Researcher: The target is a Streptomyces hydroxymyristoyl-ACP dehydratase, possibly a single domain of it: MSAASPLGATELIRSGPSGAATAFDVPDDDPSIAGHYPGFNLMPGVYLVEAVDRTVRQWAGPGNEVELAALDRCRFHSPVHPGERVFADVSVERSASGLLCSAAVVTNRGRVADIRLRYRRKESP

The starting nanobody is: QVQLVESGGGLVQAGGSLRLSCAASGSTSNILITGWYRQAPGKQRELVAAINFFDSTNYADSVKGRFTLSRDNAKNTVYLQMNSLKPEDTAVYYCNVEGLKEYWGQGTQVTVSS

Backbone model:
Amino acid sequence: MSAASPLGATELIRSGPSGAATAFDVPDDDPSIAGHYPGFNLMPGVYLVEAVDRTVRQWAGPGNEVELAALDRCRFHSPVHPGERVFADVSVERSASGLLCSAAVVTNRGRVADIRLRYRRKESP
Amino acid sequence: QVQLVESGGGLVQAGGSLRLSCAASGSTSNILITGWYRQAPGKQRELVAAINFFDSTNYADSVKGRFTLSRDNAKNTVYLQMNSLKPEDTAVYYCNVEGLKEYWGQGTQVTVSS
Repeated sequence: MSAASPLGATELIRSGPSGAATAFDVPDDDPSIAGHYPGFNLMPGVYLVEAVDRTVRQWAGPGNEVELAALDRCRFHSPVHPGERVFADVSVERSASGLLCSAAVVTNRGRVADIRLRYRRKESP
Repeated sequence: QVQLVESGGGLVQAGGSLRLSCAASGSTSNILITGWYRQAPGKQRELVAAINFFDSTNYADSVKGRFTLSRDNAKNTVYLQMNSLKPEDTAVYYCNVEGLKEYWGQGTQVTVSS
């Protein structure tokens, strides 16, 4: 996993049998970053996938580890700016081979992404 | 499913005020963000203001200081108080809710005459 992520800690909004919703703070890119990387004022899309992945793993809980098997769909509609709060809302369907997860990423500026992830159950060693 | 009912639009003189209401019903516990958008003829729909699950608000620069969002959770209703209205505020105003699924109201016309 990433050694350094701009996403804050996972804040649980709700969790139930069919999915979970969470929030993450995105750090404000104060002068130490913004002045040296023109065009880096927007959060890269890989971190939106990370937000969804954290939500799935939060939903699954300890002892129910899953392995990300595929990124089935990833549509980015609008950017996330530093300092925003990002919401991930995930629906989880169980299958014989693992999990099928459909997610939306949203902010106060609107819908940011639609993401679909596929997981398989991680076997114990 | 979420249903949204907008009200409060109308015709008003420049400098006047209107209050829009967006009442939500159905699966409202799944709403993460409620927003107001507007669309004038021939223009793209634009975000006016939004309030999220934690009551944090965001406003378009063109309306800051004149428009105020508030929410009544008991009524599942979000209000947009529009003061110091200008002819440039003339548009159809749409309520939107976001989460895993998004929903839109039918829109309410606001017309500001000079």

With each chain numbered sequentially, how does it sit?

Modeller: Structures and binding effects here are all computed, so they may be mistaken. The nanobody lies across the target's strands and an adjoining loop. CDR1 meets target Arg14 and a hydrophobic patch of Ile13, Phe87 and Val106. CDR2 covers target Phe87 and the loop residue Asn108, while CDR3 reaches target Asp89 and Arg111.

Researcher: What does Leu100→Ile do in CDR3?

Modeller: It comes out far behind in the prediction, with no reliable pose. Leu100 rests against target Asp89, Ser91 and Ala103, and its backbone hydrogen-bonds to Asp89 and Arg111. Isoleucine branches nearer the backbone, but the contacts don't explain so large a drop.

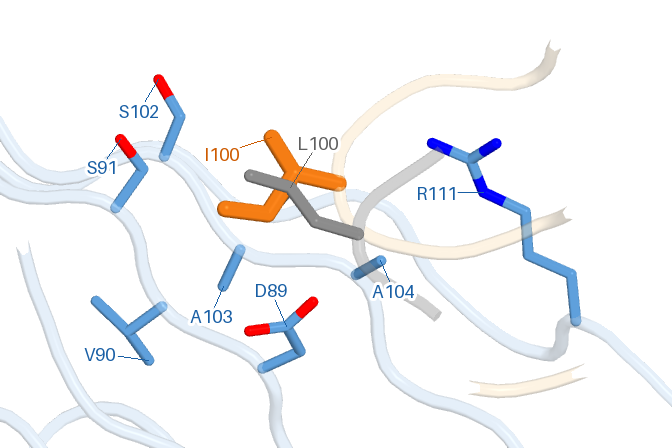
Leu100→Ile near target Asp89, Ser91 and Arg111, with the old side chain gray, the new one orange and target residues blue. The close-ups each come from a single predicted structure, whose polar contacts are dashed; only those that persist from model to model count as bonds in the text.

Researcher: And Leu32→Asp in CDR1?

Modeller: The prediction puts it far behind, its placement uncertain. Leu32 nestles among target Ile13, Phe87, Asp89 and Val106. Aspartate would probably bury a charge in this largely hydrophobic spot, next to another acid.

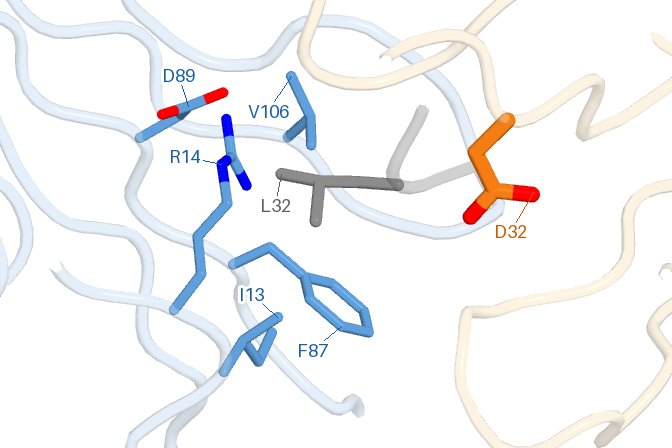
Leu32→Asp, overlaid on the parent's pose, with target Ile13, Phe87, Asp89 and Val106.

Researcher: What about Phe54→Trp/Leu100→Gln?

Modeller: This design also falls far behind, without a dependable pose. Phe54 in CDR2 spans target Glu11, Ile13, Ala23, Arg85 and Phe87. A bigger ring there, or a polar replacement for Leu100, could disturb the packing.

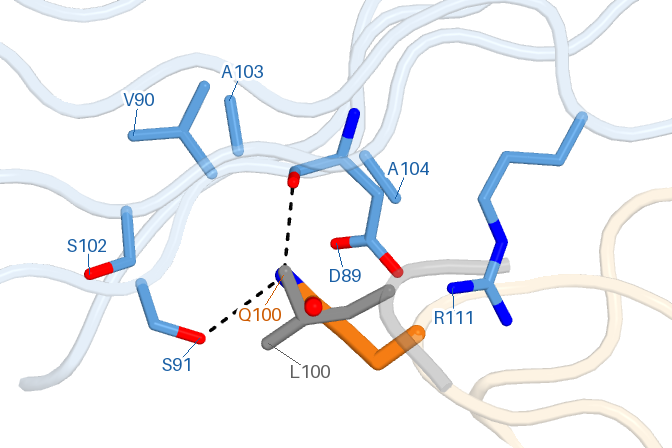
Leu100→Gln with target Asp89, Ser91, Ala103 and Arg111.

Researcher: How does Phe53→Ile fare?

Modeller: It comes out ahead in the prediction and becomes the parent. Isoleucine touches target Ile13 and Phe87 just as phenylalanine does. A smaller hydrophobic group may sit more comfortably in this part of CDR2, though the unchanged contacts don't establish why.

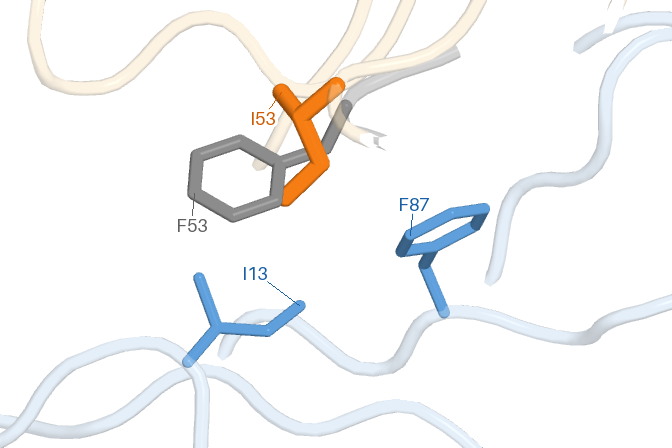
Phe53→Ile beside target Ile13 and Phe87.

Researcher: What happens with Phe54→Glu/Thr57→Ala?

Modeller: The pair moves ahead in the prediction, and both carry forward. Glu54 gives up the ring's contact with target Ile13, keeps Phe87 and forms a salt bridge with Arg85. That bridge may outweigh repulsion from nearby target Glu11 and binder Leu32's loss of Ile13. Position 57 only grazes target Asn108 either way, but neither substitution is isolated.

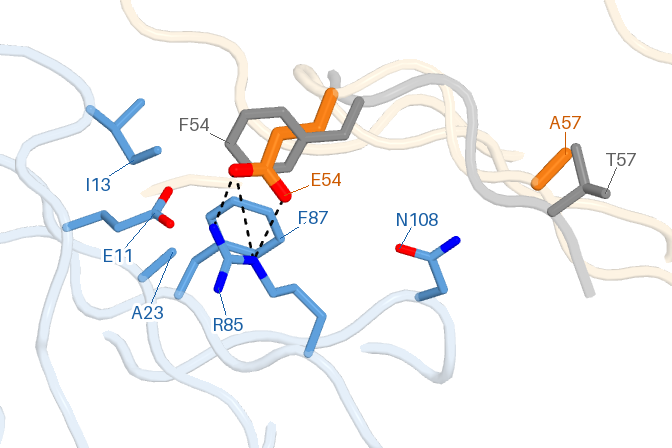
Phe54→Glu/Thr57→Ala with target Glu11, Arg85, Phe87 and Asn108.

Researcher: And Ile33→Arg/Leu100→Tyr?

Modeller: Far behind in the prediction, with no trustworthy pose. Ile33 in CDR1 lies against target Val106, Thr107 and Asn108. A long, charged arginine may suit that spot poorly, or tyrosine may crowd Leu100's place by target Ser91.

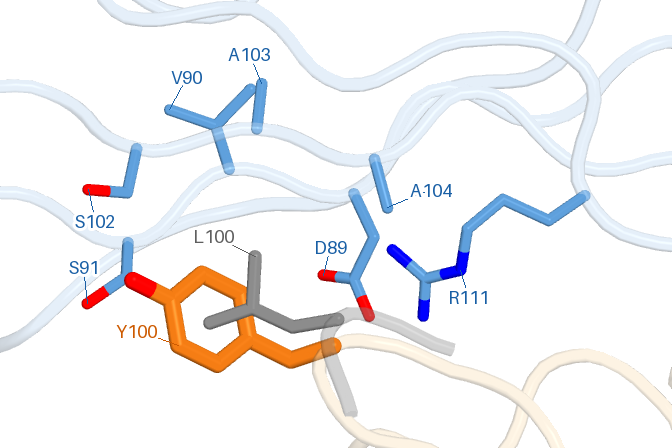
Leu100→Tyr, overlaid on the parent's pose, near target Asp89, Ser91 and Ala103.

Researcher: What does Ser29→Glu do?

Modeller: It comes out level, so the parent stays. Both side chains merely brush target Arg14 from the edge of CDR1, and the added charge finds no salt bridge.

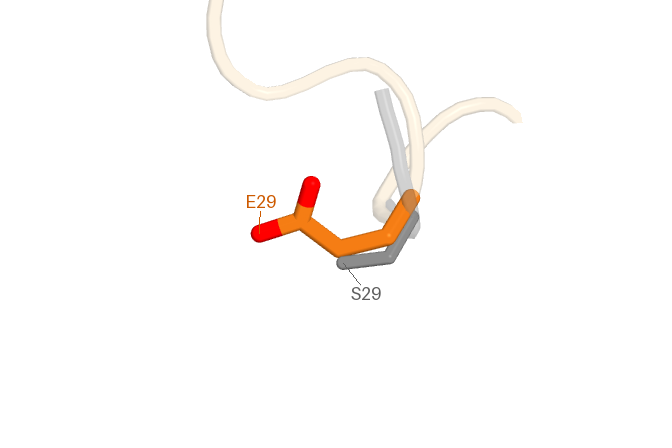
Ser29→Glu, with no target residue close enough to be drawn.

Researcher: How about Asn30→Asp/Ile51→Tyr/Glu102→Asp?

Modeller: The prediction leaves it far behind and cannot place it reliably. Asn30 hydrogen-bonds to target Arg14, while binder Ile51 and Glu102 hardly reach the target. Aspartate beside arginine looks reasonable, and tyrosine might disturb the nanobody's own packing, but the cause is unresolved.

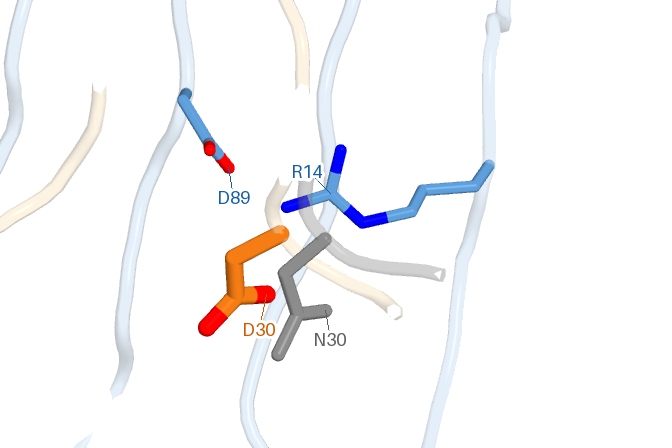
Asn30→Asp, overlaid on the parent's pose, with target Arg14 and Asp89.

Researcher: And Ala50→Val in CDR2?

Modeller: It lands far behind in the prediction. Valine still touches target Asn108, but other contacts go: binder Leu32 loses Phe87, Ile33 loses Asn108 and Glu98 loses Val106. The extra bulk seems to push the surfaces apart.

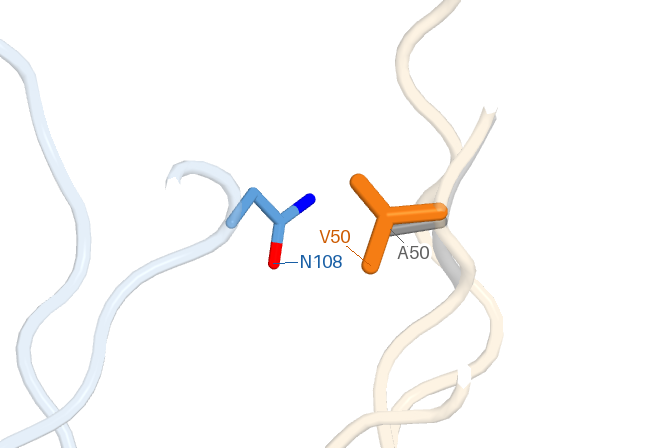
Ala50→Val against target Asn108.

Researcher: What about Ala50→Trp/Ile51→Ser/Gly99→Asp?

Modeller: This one trails far behind, with no credible pose. Tryptophan brings still more bulk against target Asn108. However, the design also makes binder position 51 polar and adds a charge at Gly99, whose backbone bonds to target Arg111, so any of these could contribute.

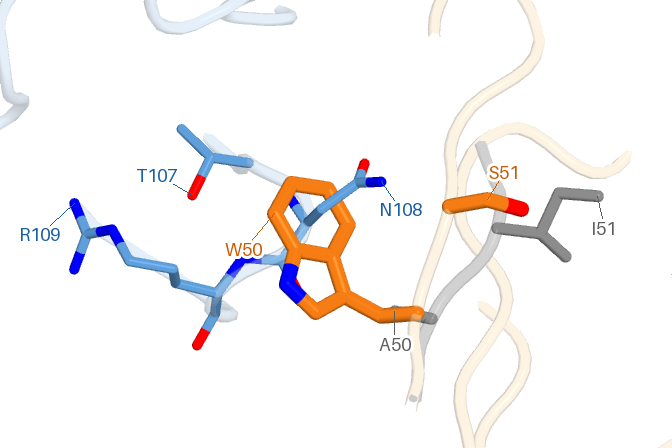
Ala50→Trp/Ile51→Ser, overlaid on the parent's pose, by target Thr107, Asn108 and Arg109.

Researcher: How does Glu54→Tyr/Glu98→Leu compare?

Modeller: It finishes about even in the prediction and is not kept. The salt bridges to target Arg85 and Arg111 both disappear. In exchange, Tyr54 hydrogen-bonds to target Glu11 and lies against Ala23, Arg85 and Phe87, while Leu98 keeps Val106 and adds Gly110. Binder Leu32 and Ile33 also gain hydrophobic contacts, so packing plausibly offsets the lost charge pairs.

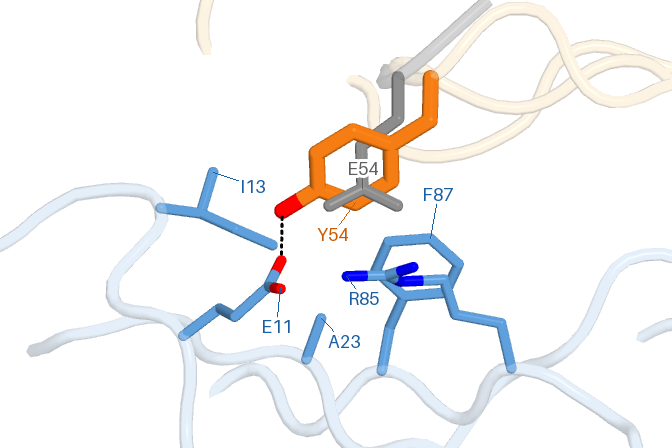
Glu54→Tyr among target Glu11, Ala23, Arg85 and Phe87.

Researcher: And Glu54→Asn/Gly99→Ala?

Modeller: The prediction has it far behind. Asn54 offers target Arg85 a hydrogen bond in place of the salt bridge and no longer touches Phe87. Ala99 lacks glycine's backbone bond to target Arg111. Either loss could matter.

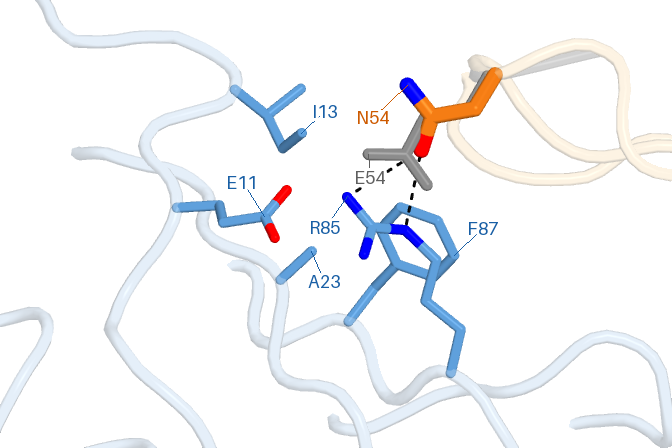
Glu54→Asn with target Glu11, Arg85 and Phe87.

Researcher: What comes of Asn30→Leu/Glu54→Tyr/Asn58→Pro?

Modeller: It drops far behind, and no convincing pose emerges. Leucine cannot reproduce Asn30's hydrogen bond to target Arg14, nor proline Asn58's to target Asn108, and proline may distort CDR2. Since Tyr54 is tolerated alongside Leu98, those two are the likelier causes.

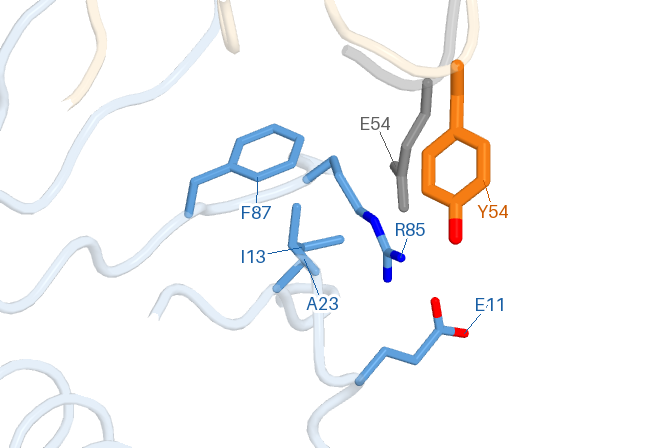
Glu54→Tyr, overlaid on the parent's pose, near target Glu11, Arg85 and Phe87.

Researcher: And Asn52→Asp/Ile53→Val/Glu98→Gln?

Modeller: This design comes out ahead in the prediction and becomes the parent. Gln98 trades the salt bridge with target Arg111 for a hydrogen bond and packing, keeping Val106. Asp52 lets go of target Asn108 and Val53 of Ile13, but both stay on Phe87. Binder Ile33 replaces Leu32 against Phe87, framework Leu47 meets target Arg109, and Asn58 shifts its bond to Asn108's backbone. The interface appears to resettle, with no single substitution earning the credit.

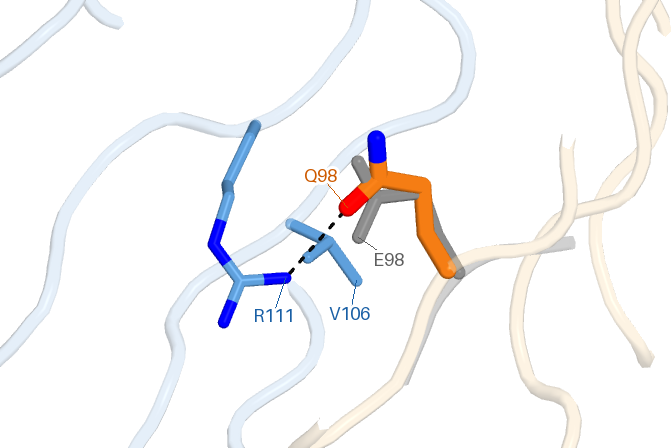
Glu98→Gln beside target Val106 and Arg111.

Researcher: What does Ile33→Gly do?

Modeller: It ends up far behind in the prediction, lacking a reliable pose. Ile33 now spans target Phe87, Val106, Thr107 and Asn108. Removing its side chain probably leaves a central gap and loosens CDR1.

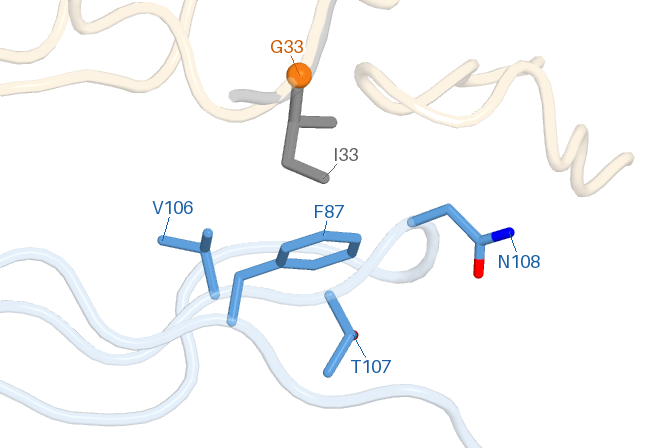
Ile33→Gly, overlaid on the parent's pose, with target Phe87, Val106, Thr107 and Asn108.

Researcher: And Gln98→Trp?

Modeller: The prediction places it behind. Tryptophan keeps target Val106, reaches Asn108 and Gly110, and bonds to Thr107's backbone, but abandons Arg111. Binder Leu32 shifts from Val106 to Phe87, and Ile33 loses Phe87. Because Leu98 also forgoes Arg111 in a design that holds level, disruption by the large ring may be part of the cost.

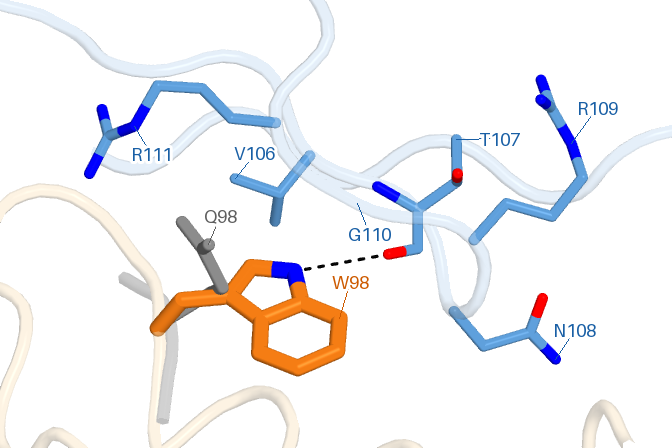
Gln98→Trp with target Val106, Thr107, Asn108, Gly110 and Arg111.

Researcher: How about Gly99→Tyr/Leu100→Ile?

Modeller: It comes out roughly level, leaving the parent in place. The backbone bonds to target Asp89 and Arg111 survive, Ile100 matches leucine's packing, and binder Leu32 regains Phe87. Glycine is therefore not indispensable, and the cost of Ile100 evidently depends on the surrounding sequence.

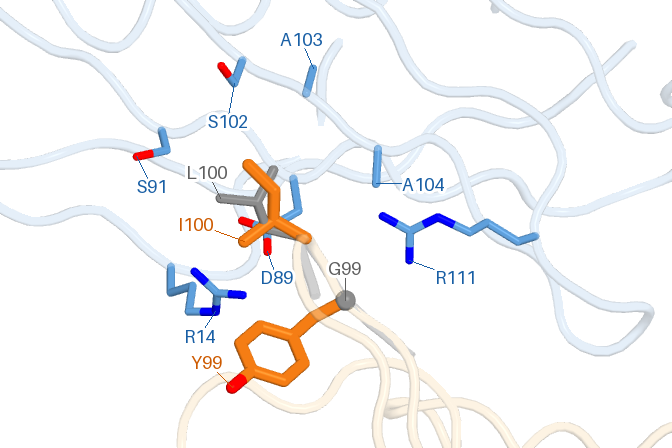
Gly99→Tyr/Leu100→Ile near target Asp89, Ser91, Ala103 and Arg111.

Researcher: And Ile33→Pro/Ser56→Ile?

Modeller: Far behind in the prediction, with the pose in doubt. Proline could bend CDR1 and sacrifice Ile33's packing, while isoleucine might upset Ser56's backbone bond to target Asn108. Their effects cannot be separated.

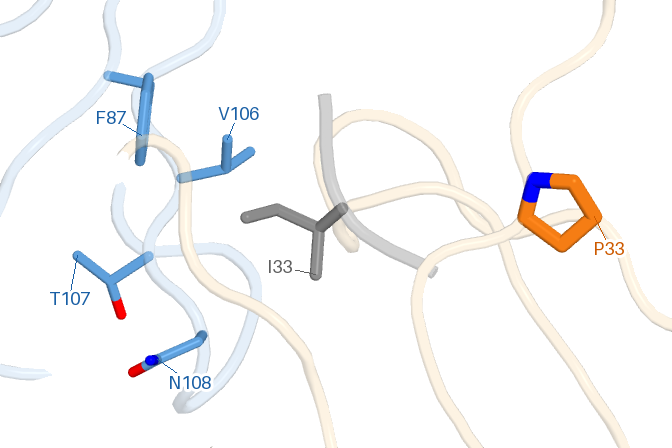
Ile33→Pro, overlaid on the parent's pose, by target Phe87, Val106 and Asn108.

Researcher: Which design is best overall?

Modeller: The one carrying Asn52→Asp/Phe53→Val/Phe54→Glu/Thr57→Ala/Glu98→Gln, which comes out far ahead of the start with a confidently predicted interface: QVQLVESGGGLVQAGGSLRLSCAASGSTSNILITGWYRQAPGKQRELVAAIDVEDSANYADSVKGRFTLSRDNAKNTVYLQMNSLKPEDTAVYYCNVQGLKEYWGQGTQVTVSS

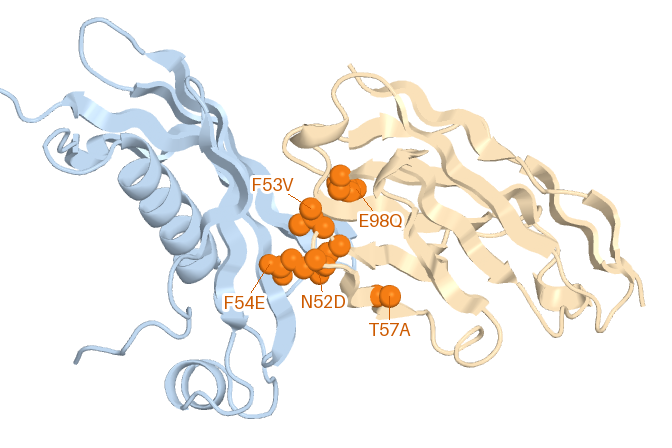
The final complex, with the target pale blue, the binder pale orange and side chains that differ from the start as orange spheres.

Researcher: So what does this target want from a binder?

Modeller: The predictions favor hydrophobic Leu32 and Ile33 over the target's Phe87 and Val106 patch, a compact hydrophobic residue at 53, and small Ala50 against target Asn108. Around that core, the favored design hydrogen-bonds Asn30 to target Arg14, and Ser56 and Asn58 to Asn108. Glu54 pairs with target Arg85 and Gln98 with Arg111, though tyrosine and leucine together roughly match a pair of glutamates at those positions. The backbone at 99 and 100 should keep its bonds to target Asp89 and Arg111, with leucine the most dependable side chain at 100. The predictions argue against an acid at 32, stripping the side chain from 33, added bulk at 50 and tryptophan at 98.